# Mutations in a minibinder against a GNAT acetyltransferase

The target is an acetyltransferase (GNAT) domain protein from Caproicibacter: MNFRYQYSLSVADYLRLRKAVGWKSVSERQARAAVEHSDYLVSAEADGRAVASARLVSDGGTVFYIADVMVDPAYQGGGVGKTMVSMILAQVRAMLEDGEMVRVNLMAAVGREPFYEKQGFVRHPSDQFGAGMSYTIEK

The starting minibinder has 69 residues: NEAEILARLTPTEQRMVKRLARQTVRKGADPEEEFEKFLELIGPVGPSPETIALYLELYDIYLARFRAQ

In silico complex, binder last:
Amino acid sequence: MNFRYQYSLSVADYLRLRKAVGWKSVSERQARAAVEHSDYLVSAEADGRAVASARLVSDGGTVFYIADVMVDPAYQGGGVGKTMVSMILAQVRAMLEDGEMVRVNLMAAVGREPFYEKQGFVRHPSDQFGAGMSYTIEK
Amino acid sequence: NEAEILARLTPTEQRMVKRLARQTVRKGADPEEEFEKFLELIGPVGPSPETIALYLELYDIYLARFRAQ
């Protein structure tokens, strides 16, 4: 199946994709912030709507994080996730000047680590870096 | 005109185009060549011609602005 790629995602489609992949809901304010404040965002359209998306949270300098790699289950297995990640990595490369280096981080869903390793991501902990750390805040 | 273009693009799209323009000026690169490279990154099936036209219009506005700095 061929996809049409966009650099935008509606709040409605973002929320629908989160639900489709089985993730907890977020508020409309949080969804709007995600789609509007990402430094780069790509979505894949099929059948007149977004069926996959991924986004980059970055300062354009030293922090680059891939978030919300989501593929509607009905469209999985067609390589769209790999394509979107590749597009994000190409955008990060385009942001760099000669001689610069950055690390692009993400948190893989359980069981998706091999998907990212095949694309050159390094699993943490490693010889050089410890485990990723998270802290939950509820208000 | 700028306000009308911005109203039709998301903040993420605006930021993406602004970054392209800033990098073009910083590198002293040919604007037409840099925009064509950007379009190639979209892949064979990307945004509509209308949306691409908005990207180009915004790109030209930012180029002029950054060159004036």
């Amino acid at each position: 199946m061929n996809f049409r790629y966009q650099y935008s995602l509606s709040v409605a489609d973002y929320l629908r994709l989160r639900k489709a992949v089985g993730w907890k809901s977020v508020s409309e304010r949080q969804a709007r912030a995600a789609v509007e404040h990402s430094d780069y965002l790509v979505s894949a359209e099929a059948d007149g709507r977004a069926v996959a998306s991924a986004r980059l949270v970055s300062d354009g300098g030293t922090v680059f994080y891939i978030a919300d790699v989501m593929v509607d289950p009905a469209y999985q297995g067609g390589g769209v996730g790999k394509t979107m990640v590749s597009m994000i990595l190409a955008q990060v490369r385009a942001m760099l000047e000669d001689g610069e280096m950055v690390r692009v981080n993400l948190m893989a869903a359980v069981g998706r680590e091999p998907f990212y390793e095949k694309q050159g991501f390094v699993r943490h902990p490693s010889d050089q870096f410890g485990a990723g750390m998270s802290y939950t805040i509820e208000k | 005109n700028e306000a009308e273009i911005l109203a039709r693009l998301t903040p993420t799209e605006q930021r993406m185009v602004k970054r392209l323009a800033r990098q073009t000026v910083r590198k002293g690169a040919d604007p037409e060549e840099e925009f064509e490279k950007f379009l190639e990154l979209i892949g064979p099936v990307g945004p509509s011609p209308e949306t691409i036209a908005l990207y180009l219009e915004l790109y030209d506005i930012y180029l002029a602005r950054f060159r004036a700095q």

All structures and binding effects are computed rather than measured, and may be mistaken.

(1) The starting design, the first baseline, receives proline 11 to leucine and glutamate 36 to arginine. Pro11 rests against target Glu36, while the binder's own Glu36 has no steady contact. Together the mutations are predicted to impair binding, and they are discarded. No reliable pose emerges, leaving the cause open.

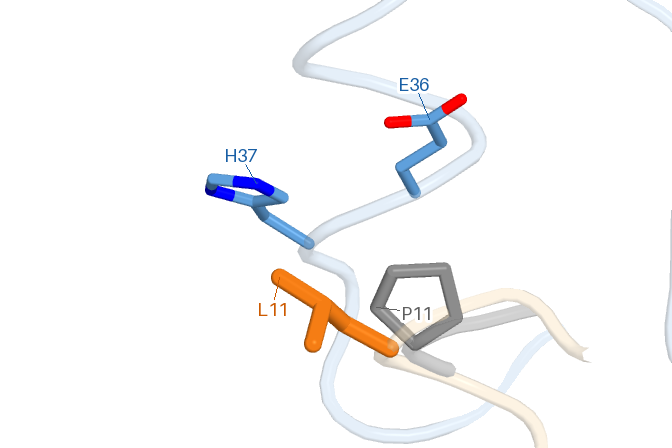
Proline 11 to leucine near target Glu36 and His37, with the old side chain gray, the new orange and target residues blue. Throughout, dashed lines are the polar contacts of just the one model drawn; some don't hold up in repeat predictions, and the text doesn't count them.

(2) This mutant combines threonine 12 to serine, methionine 16 to lysine and valine 45 to proline. Thr12 hydrogen-bonds to the target backbone at Val35, Glu36 and Ser38, Met16 lies against target Tyr7 and Tyr40, and Val45 pairs backbones with target Tyr5. The model says the mutations greatly weaken the interface. Placement is uncertain, but lysine may bury a charge, and proline cannot donate a backbone hydrogen bond.

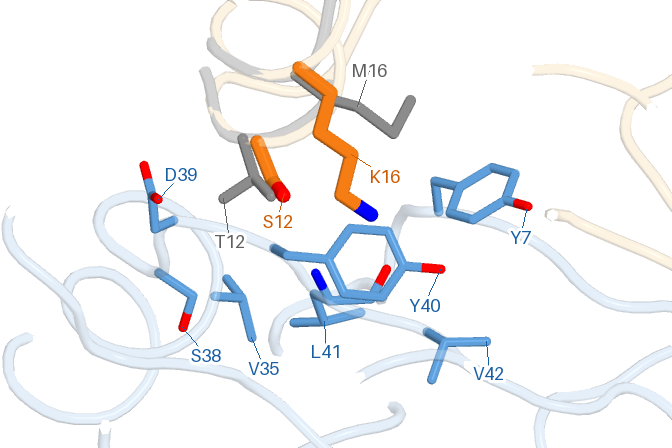
Threonine 12 to serine and methionine 16 to lysine, overlaid on the earlier pose near target Tyr7 and Tyr40.

(3) Arginine 8 to lysine and glutamate 36 to arginine alter binder residues without steady target contacts. By the model's reckoning, the mutant binds about as well as the baseline, which stays. Neither new residue engages the target, probably explaining the tolerance.

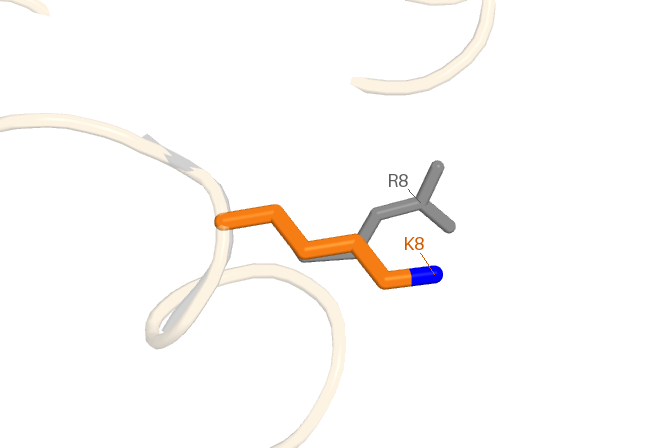
Arginine 8 to lysine, with no target residue close enough to draw.

(4) Glutamine 23 to methionine accompanies glutamate 57 to glutamine. Gln23 hydrogen-bonds to the backbone of target Met95; Glu57 has no steady partner. Grafting them onto the baseline leaves its predicted grip about the same, and neither is kept. Met23 grazes target Ala94, Met95 and Leu96, perhaps offsetting the lost bond.

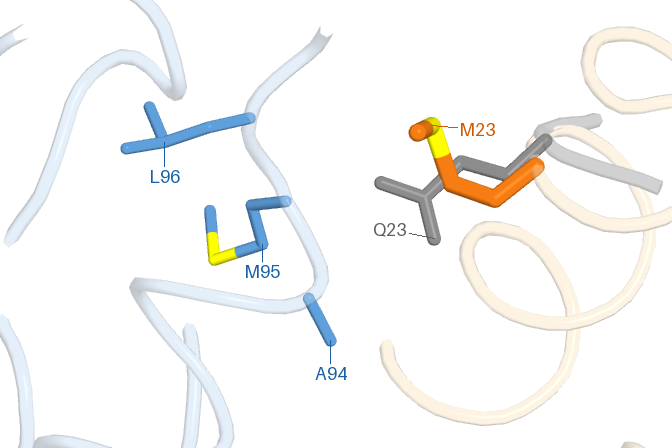
Glutamine 23 to methionine beside target Ala94, Met95 and Leu96.

(5) The mutations are threonine 12 to leucine, arginine 26 to tyrosine and leucine 41 to tyrosine. Thr12 bonds to the target backbone, Arg26 forms a salt bridge with target Glu97, and Leu41 skims the target around Ala90. In this binder they are predicted to impair binding severely. No dependable pose results, possibly because both hydroxyl and salt bridge are lost.

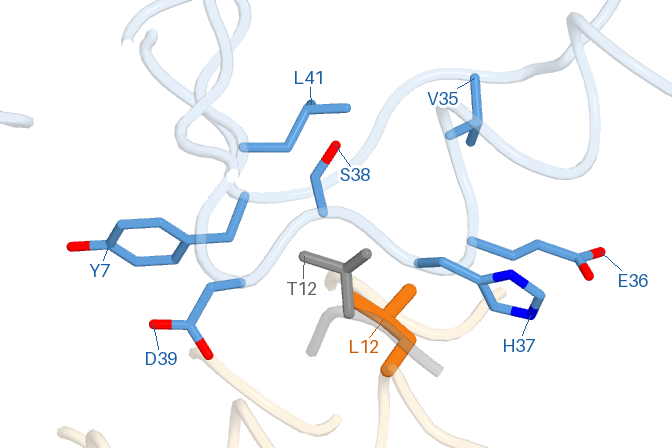
Threonine 12 to leucine near target Val35, Glu36 and Ser38.

(6) Threonine 12 to leucine now joins isoleucine 42 to phenylalanine and proline 47 to serine. The original residues touch target Tyr40, Tyr7 and Gln6, respectively. The model says the interface weakens sharply, and it cannot place the binder securely. Leucine's inability to replace the threonine hydrogen bonds is again a suspect.

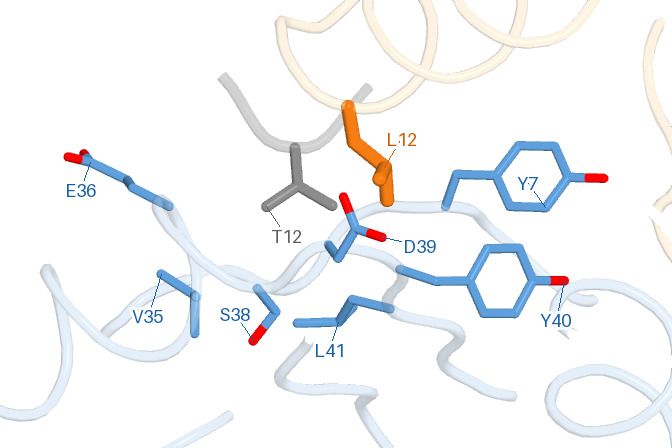
Threonine 12 to leucine near target Ser38 and Tyr40.

(7) Threonine 12 to tyrosine is paired with glycine 46 to leucine. Thr12 bonds to the target backbone, and the backbone of Gly46 to target Arg4. By the model's reckoning, this is a far weaker binder than the baseline. The pose is unresolved; tyrosine may be too large, or the loop may need glycine's flexibility.

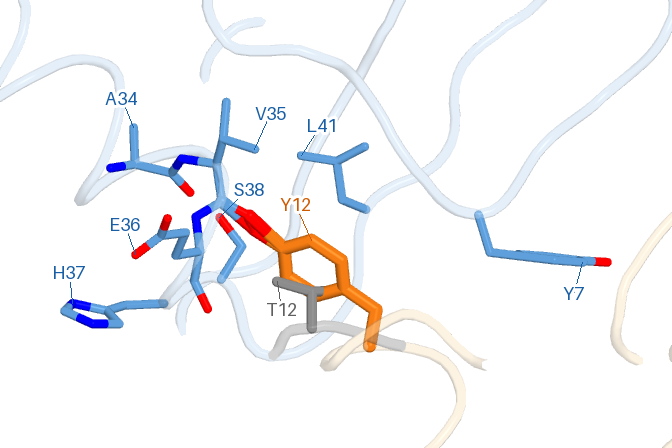
Threonine 12 to tyrosine near target Val35, Glu36 and Ser38.

(8) This mutant carries glutamine 23 to glutamate, proline 47 to leucine and tyrosine 55 to glutamine. The original residues contact target Met95, Gln6 and Tyr7, respectively. Grafting the set onto the baseline greatly improves its predicted grip, making this the new baseline. Leu47 meets target Tyr7, Gln55 has no steady contact, and Glu23 sits near the like charge of target Glu97. The pose shifts: binder Thr10 gains a hydrogen bond to the backbone of target Tyr7, and Thr12 trades its backbone partners for target Leu41. This reseating may matter more than any new side chain.

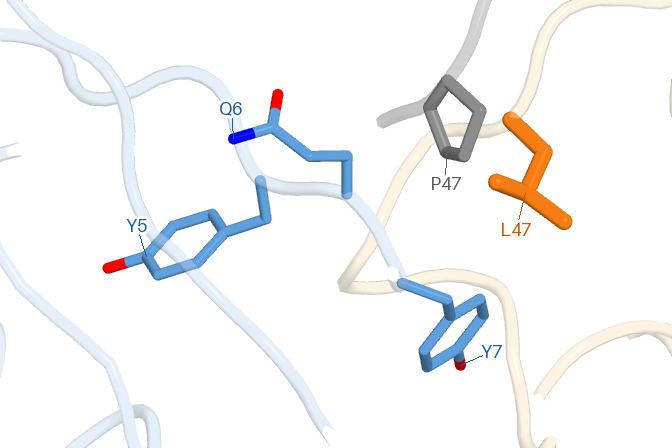
Proline 47 to leucine beside target Tyr5, Gln6 and Tyr7.

(9) Arginine 15 to tyrosine, arginine 19 to tyrosine and arginine 26 to leucine all fall on the binder's second helix. Arg15 bonds to the backbone of target Glu36 and Ser38, while Arg19 and Arg26 pair with target Asp39 and Glu97. Once introduced, the mutations greatly impair predicted binding. Tyr15 lies against target Asp39, Tyr19 bonds to the backbone of target Met95, and Leu26 disengages. These contacts apparently cannot replace the salt bridges.

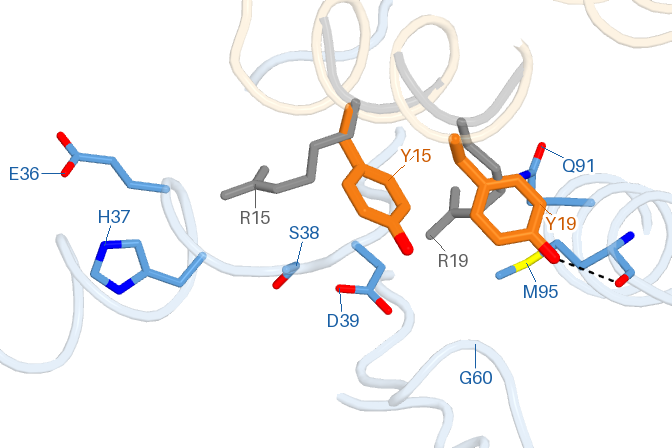
Arginines 15 and 19 to tyrosine near target Asp39 and Met95.

(10) Threonine 12 to methionine comes with arginine 19 to histidine. Thr12 nestles against target Tyr7 and Tyr40, and Arg19 pairs with target Asp39. The model says the interface becomes much weaker, and offers no trustworthy pose. Methionine lacks the hydroxyl, and mostly neutral histidine probably cannot sustain the salt bridge.

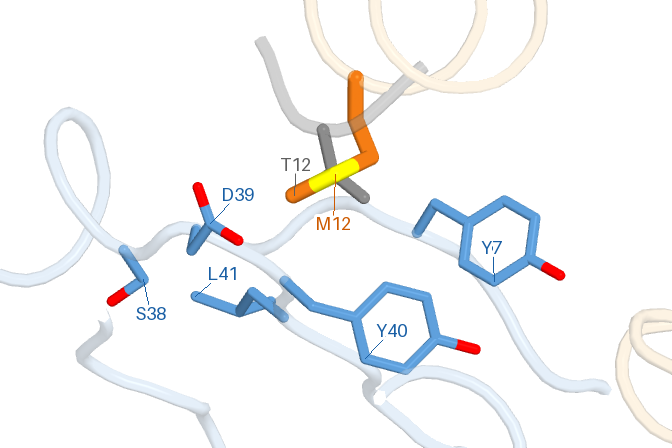
Threonine 12 to methionine near target Tyr7, Tyr40 and Leu41.

(11) The mutations are glutamate 13 to glutamine, arginine 15 to proline and isoleucine 42 to leucine. Glu13 and Ile42 touch target Tyr7; Arg15 bonds to the target backbone. The model rates this a far weaker binder than the baseline. Its placement is unclear, but proline plausibly distorts the helix while removing arginine's hydrogen bonds.

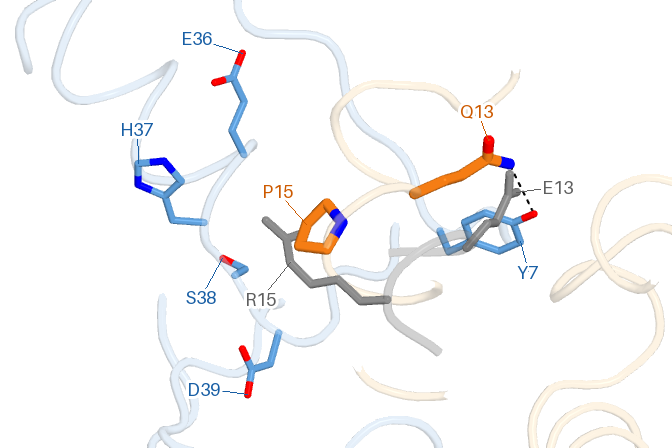
Arginine 15 to proline and glutamate 13 to glutamine near target Tyr7, Glu36 and Ser38.

(12) Glutamate 13 to leucine and methionine 16 to phenylalanine replace neighbors of target Tyr7. Grafting them onto the baseline greatly loosens its predicted grip. No convincing pose remains; a rigid ring may fit against the target tyrosines less readily than flexible methionine.

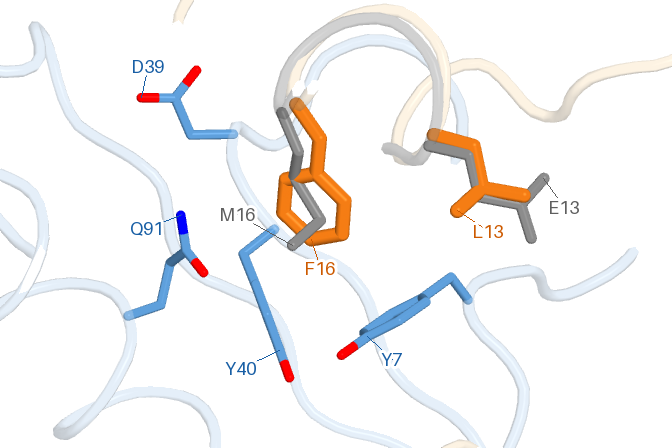
Methionine 16 to phenylalanine and glutamate 13 to leucine near target Tyr7 and Tyr40.

(13) Arginine 19 to alanine joins leucine 41 to tryptophan and isoleucine 42 to tryptophan. Arg19 pairs with target Asp39, binder Leu41 rests on target Ala90, Gln91 and Ala94, and Ile42 meets target Tyr7. In this binder the mutations are expected to impair binding severely. Without a reliable pose, crowding and the lost salt bridge are both plausible causes.

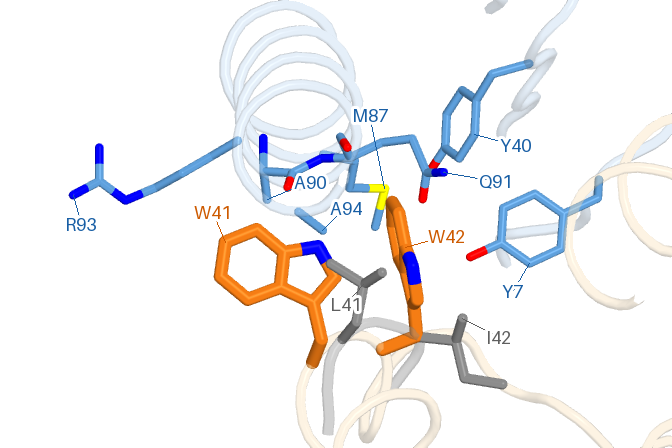
Leucine 41 and isoleucine 42 to tryptophan, overlaid on the earlier pose near target Tyr7, Ala90 and Gln91.

(14) Threonine 10 to histidine accompanies methionine 16 to tryptophan. Thr10 bonds to the backbone of target Tyr7, and Met16 contacts target Tyr7 and Tyr40. The model says the pair greatly weakens the interface. The pose is uncertain, and either ring may be too bulky.

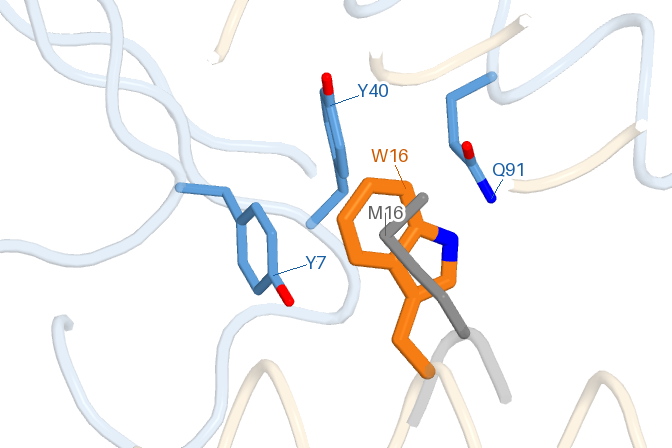
Methionine 16 to tryptophan near target Tyr7, Tyr40 and Gln91.

(15) This mutant has arginine 19 to glutamate, arginine 26 to methionine and isoleucine 42 to leucine. The original residues meet target Asp39, Glu97 and Tyr7, respectively. By the model's reckoning, it binds far more weakly than the baseline. No firm pose appears, probably because the salt bridges vanish and Glu19 would repel target Asp39.

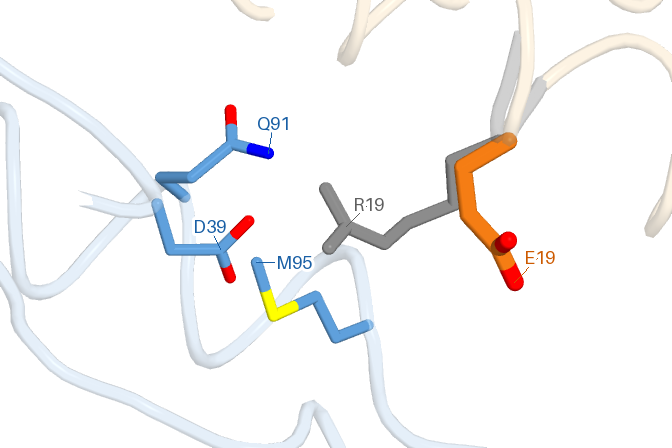
Arginine 19 to glutamate, overlaid on the earlier pose near target Asp39 and Met95.

(16) Arginine 19 to tyrosine is paired with proline 44 to alanine. Arg19 bridges to target Asp39, while Pro44 brushes target Tyr5 and Met87. Adding both to the baseline greatly loosens its modelled grip. Ala44 keeps those light contacts, and Tyr19 bonds to the backbone of target Met95. The missing salt bridge is the likelier cause, though it is not tested alone.

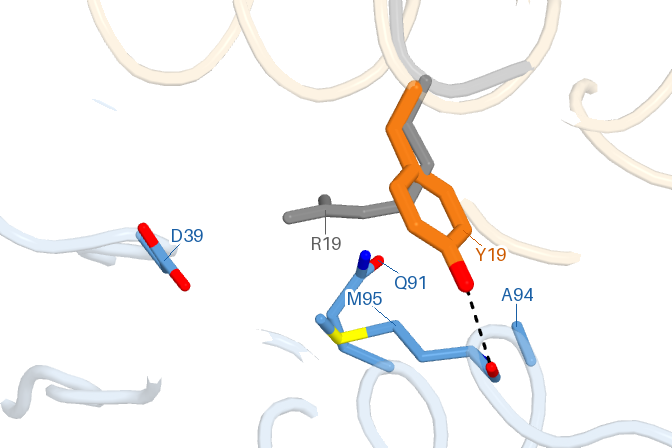
Arginine 19 to tyrosine near target Asp39 and Met95.

(17) Glutamate 23 to methionine comes with glycine 43 to alanine. Glu23 lies near target Glu97, and Gly43 has no steady contact. In this binder the mutations improve predicted binding, and the mutant becomes the baseline. Met23 settles against target Met95, presumably replacing repulsion with nonpolar contact. Ala43 gains no steady partner but may stabilize its helix.

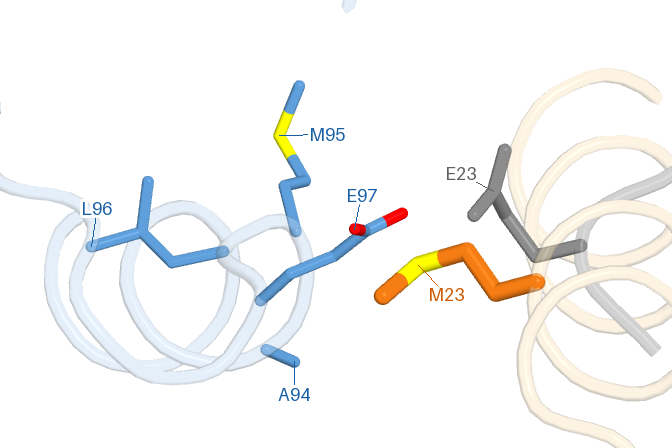
Glutamate 23 to methionine beside target Met95 and Glu97.

(18) Leucine 47 to proline and glutamine 55 to tyrosine restore starting residues. Leu47 leans on target Tyr7, whereas Gln55 has no lasting contact. The model says the pair strengthens the interface, and both are carried forward. Pro47 and Tyr55 only graze target Tyr7, so contacts do not explain the gain.

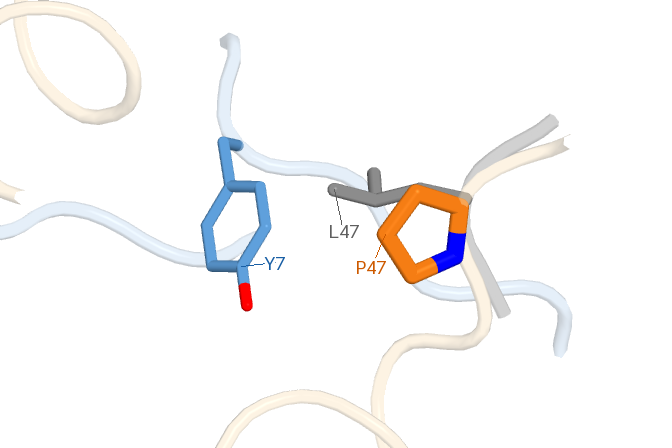
Leucine 47 to proline beside target Tyr7.

(19) The mutations are leucine 41 to threonine, proline 44 to glycine and valine 45 to leucine. Binder Leu41 rests on target Ala90 and Gln91, Pro44 brushes target Tyr5 and Met87, and Val45 fits against target Tyr5, Gln6, Tyr7 and Met87. By the model's reckoning, this is a far weaker binder than the baseline. No secure pose is found, perhaps because the third helix no longer matches the surface.

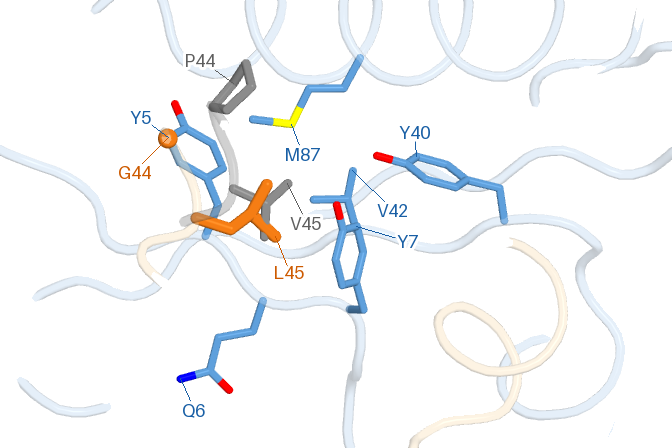
Valine 45 to leucine and proline 44 to glycine near target Tyr5, Tyr7 and Met87.

The best design is mutant 18: NEAEILARLTPTEQRMVKRLARMTVRKGADPEEEFEKFLELIAPVGPSPETIALYLELYDIYLARFRAQ

It has a confidently modelled interface and is predicted to bind far better than the start, yet differs only by glutamine 23 to methionine and glycine 43 to alanine. Neither is tested alone, and Met23 brings no evident gain in mutant 4, so the credit remains unassigned.

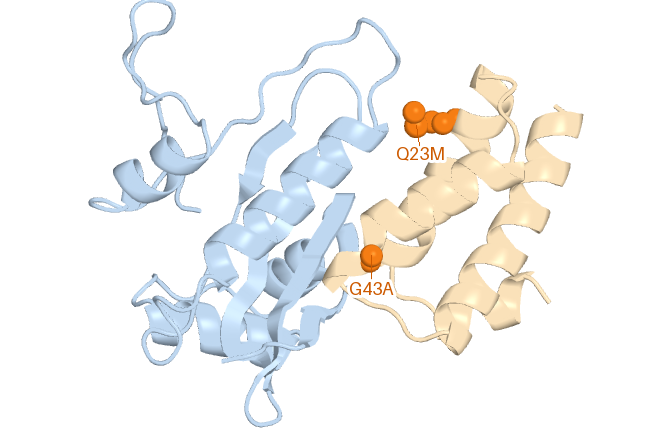
The final complex, with the target pale blue, the binder pale orange and side chains that differ from the start as orange spheres.

The predictions favor a binder that surrounds target Tyr7 and Tyr40 with modestly sized side chains. Binder Thr10 and Thr12 supply small polar groups for the target backbone, and Met16 supplies flexible nonpolar packing. Arg15 bonds to the backbone too, while Arg19 and Arg26 complement target Asp39 and Glu97. Nonpolar Met23 meets target Met95, and aliphatic Leu41 and Val45 cover the target around Ala90 and Tyr5, with Ala43 possibly supporting their helix.

Because the mutations come in groups, individual preferences are inferences. The predictions argue against replacing binder Thr12, even with serine, removing the interface arginines, putting rings or charge at position 16, enlarging residues 41 and 42, or introducing proline at 15 or 45.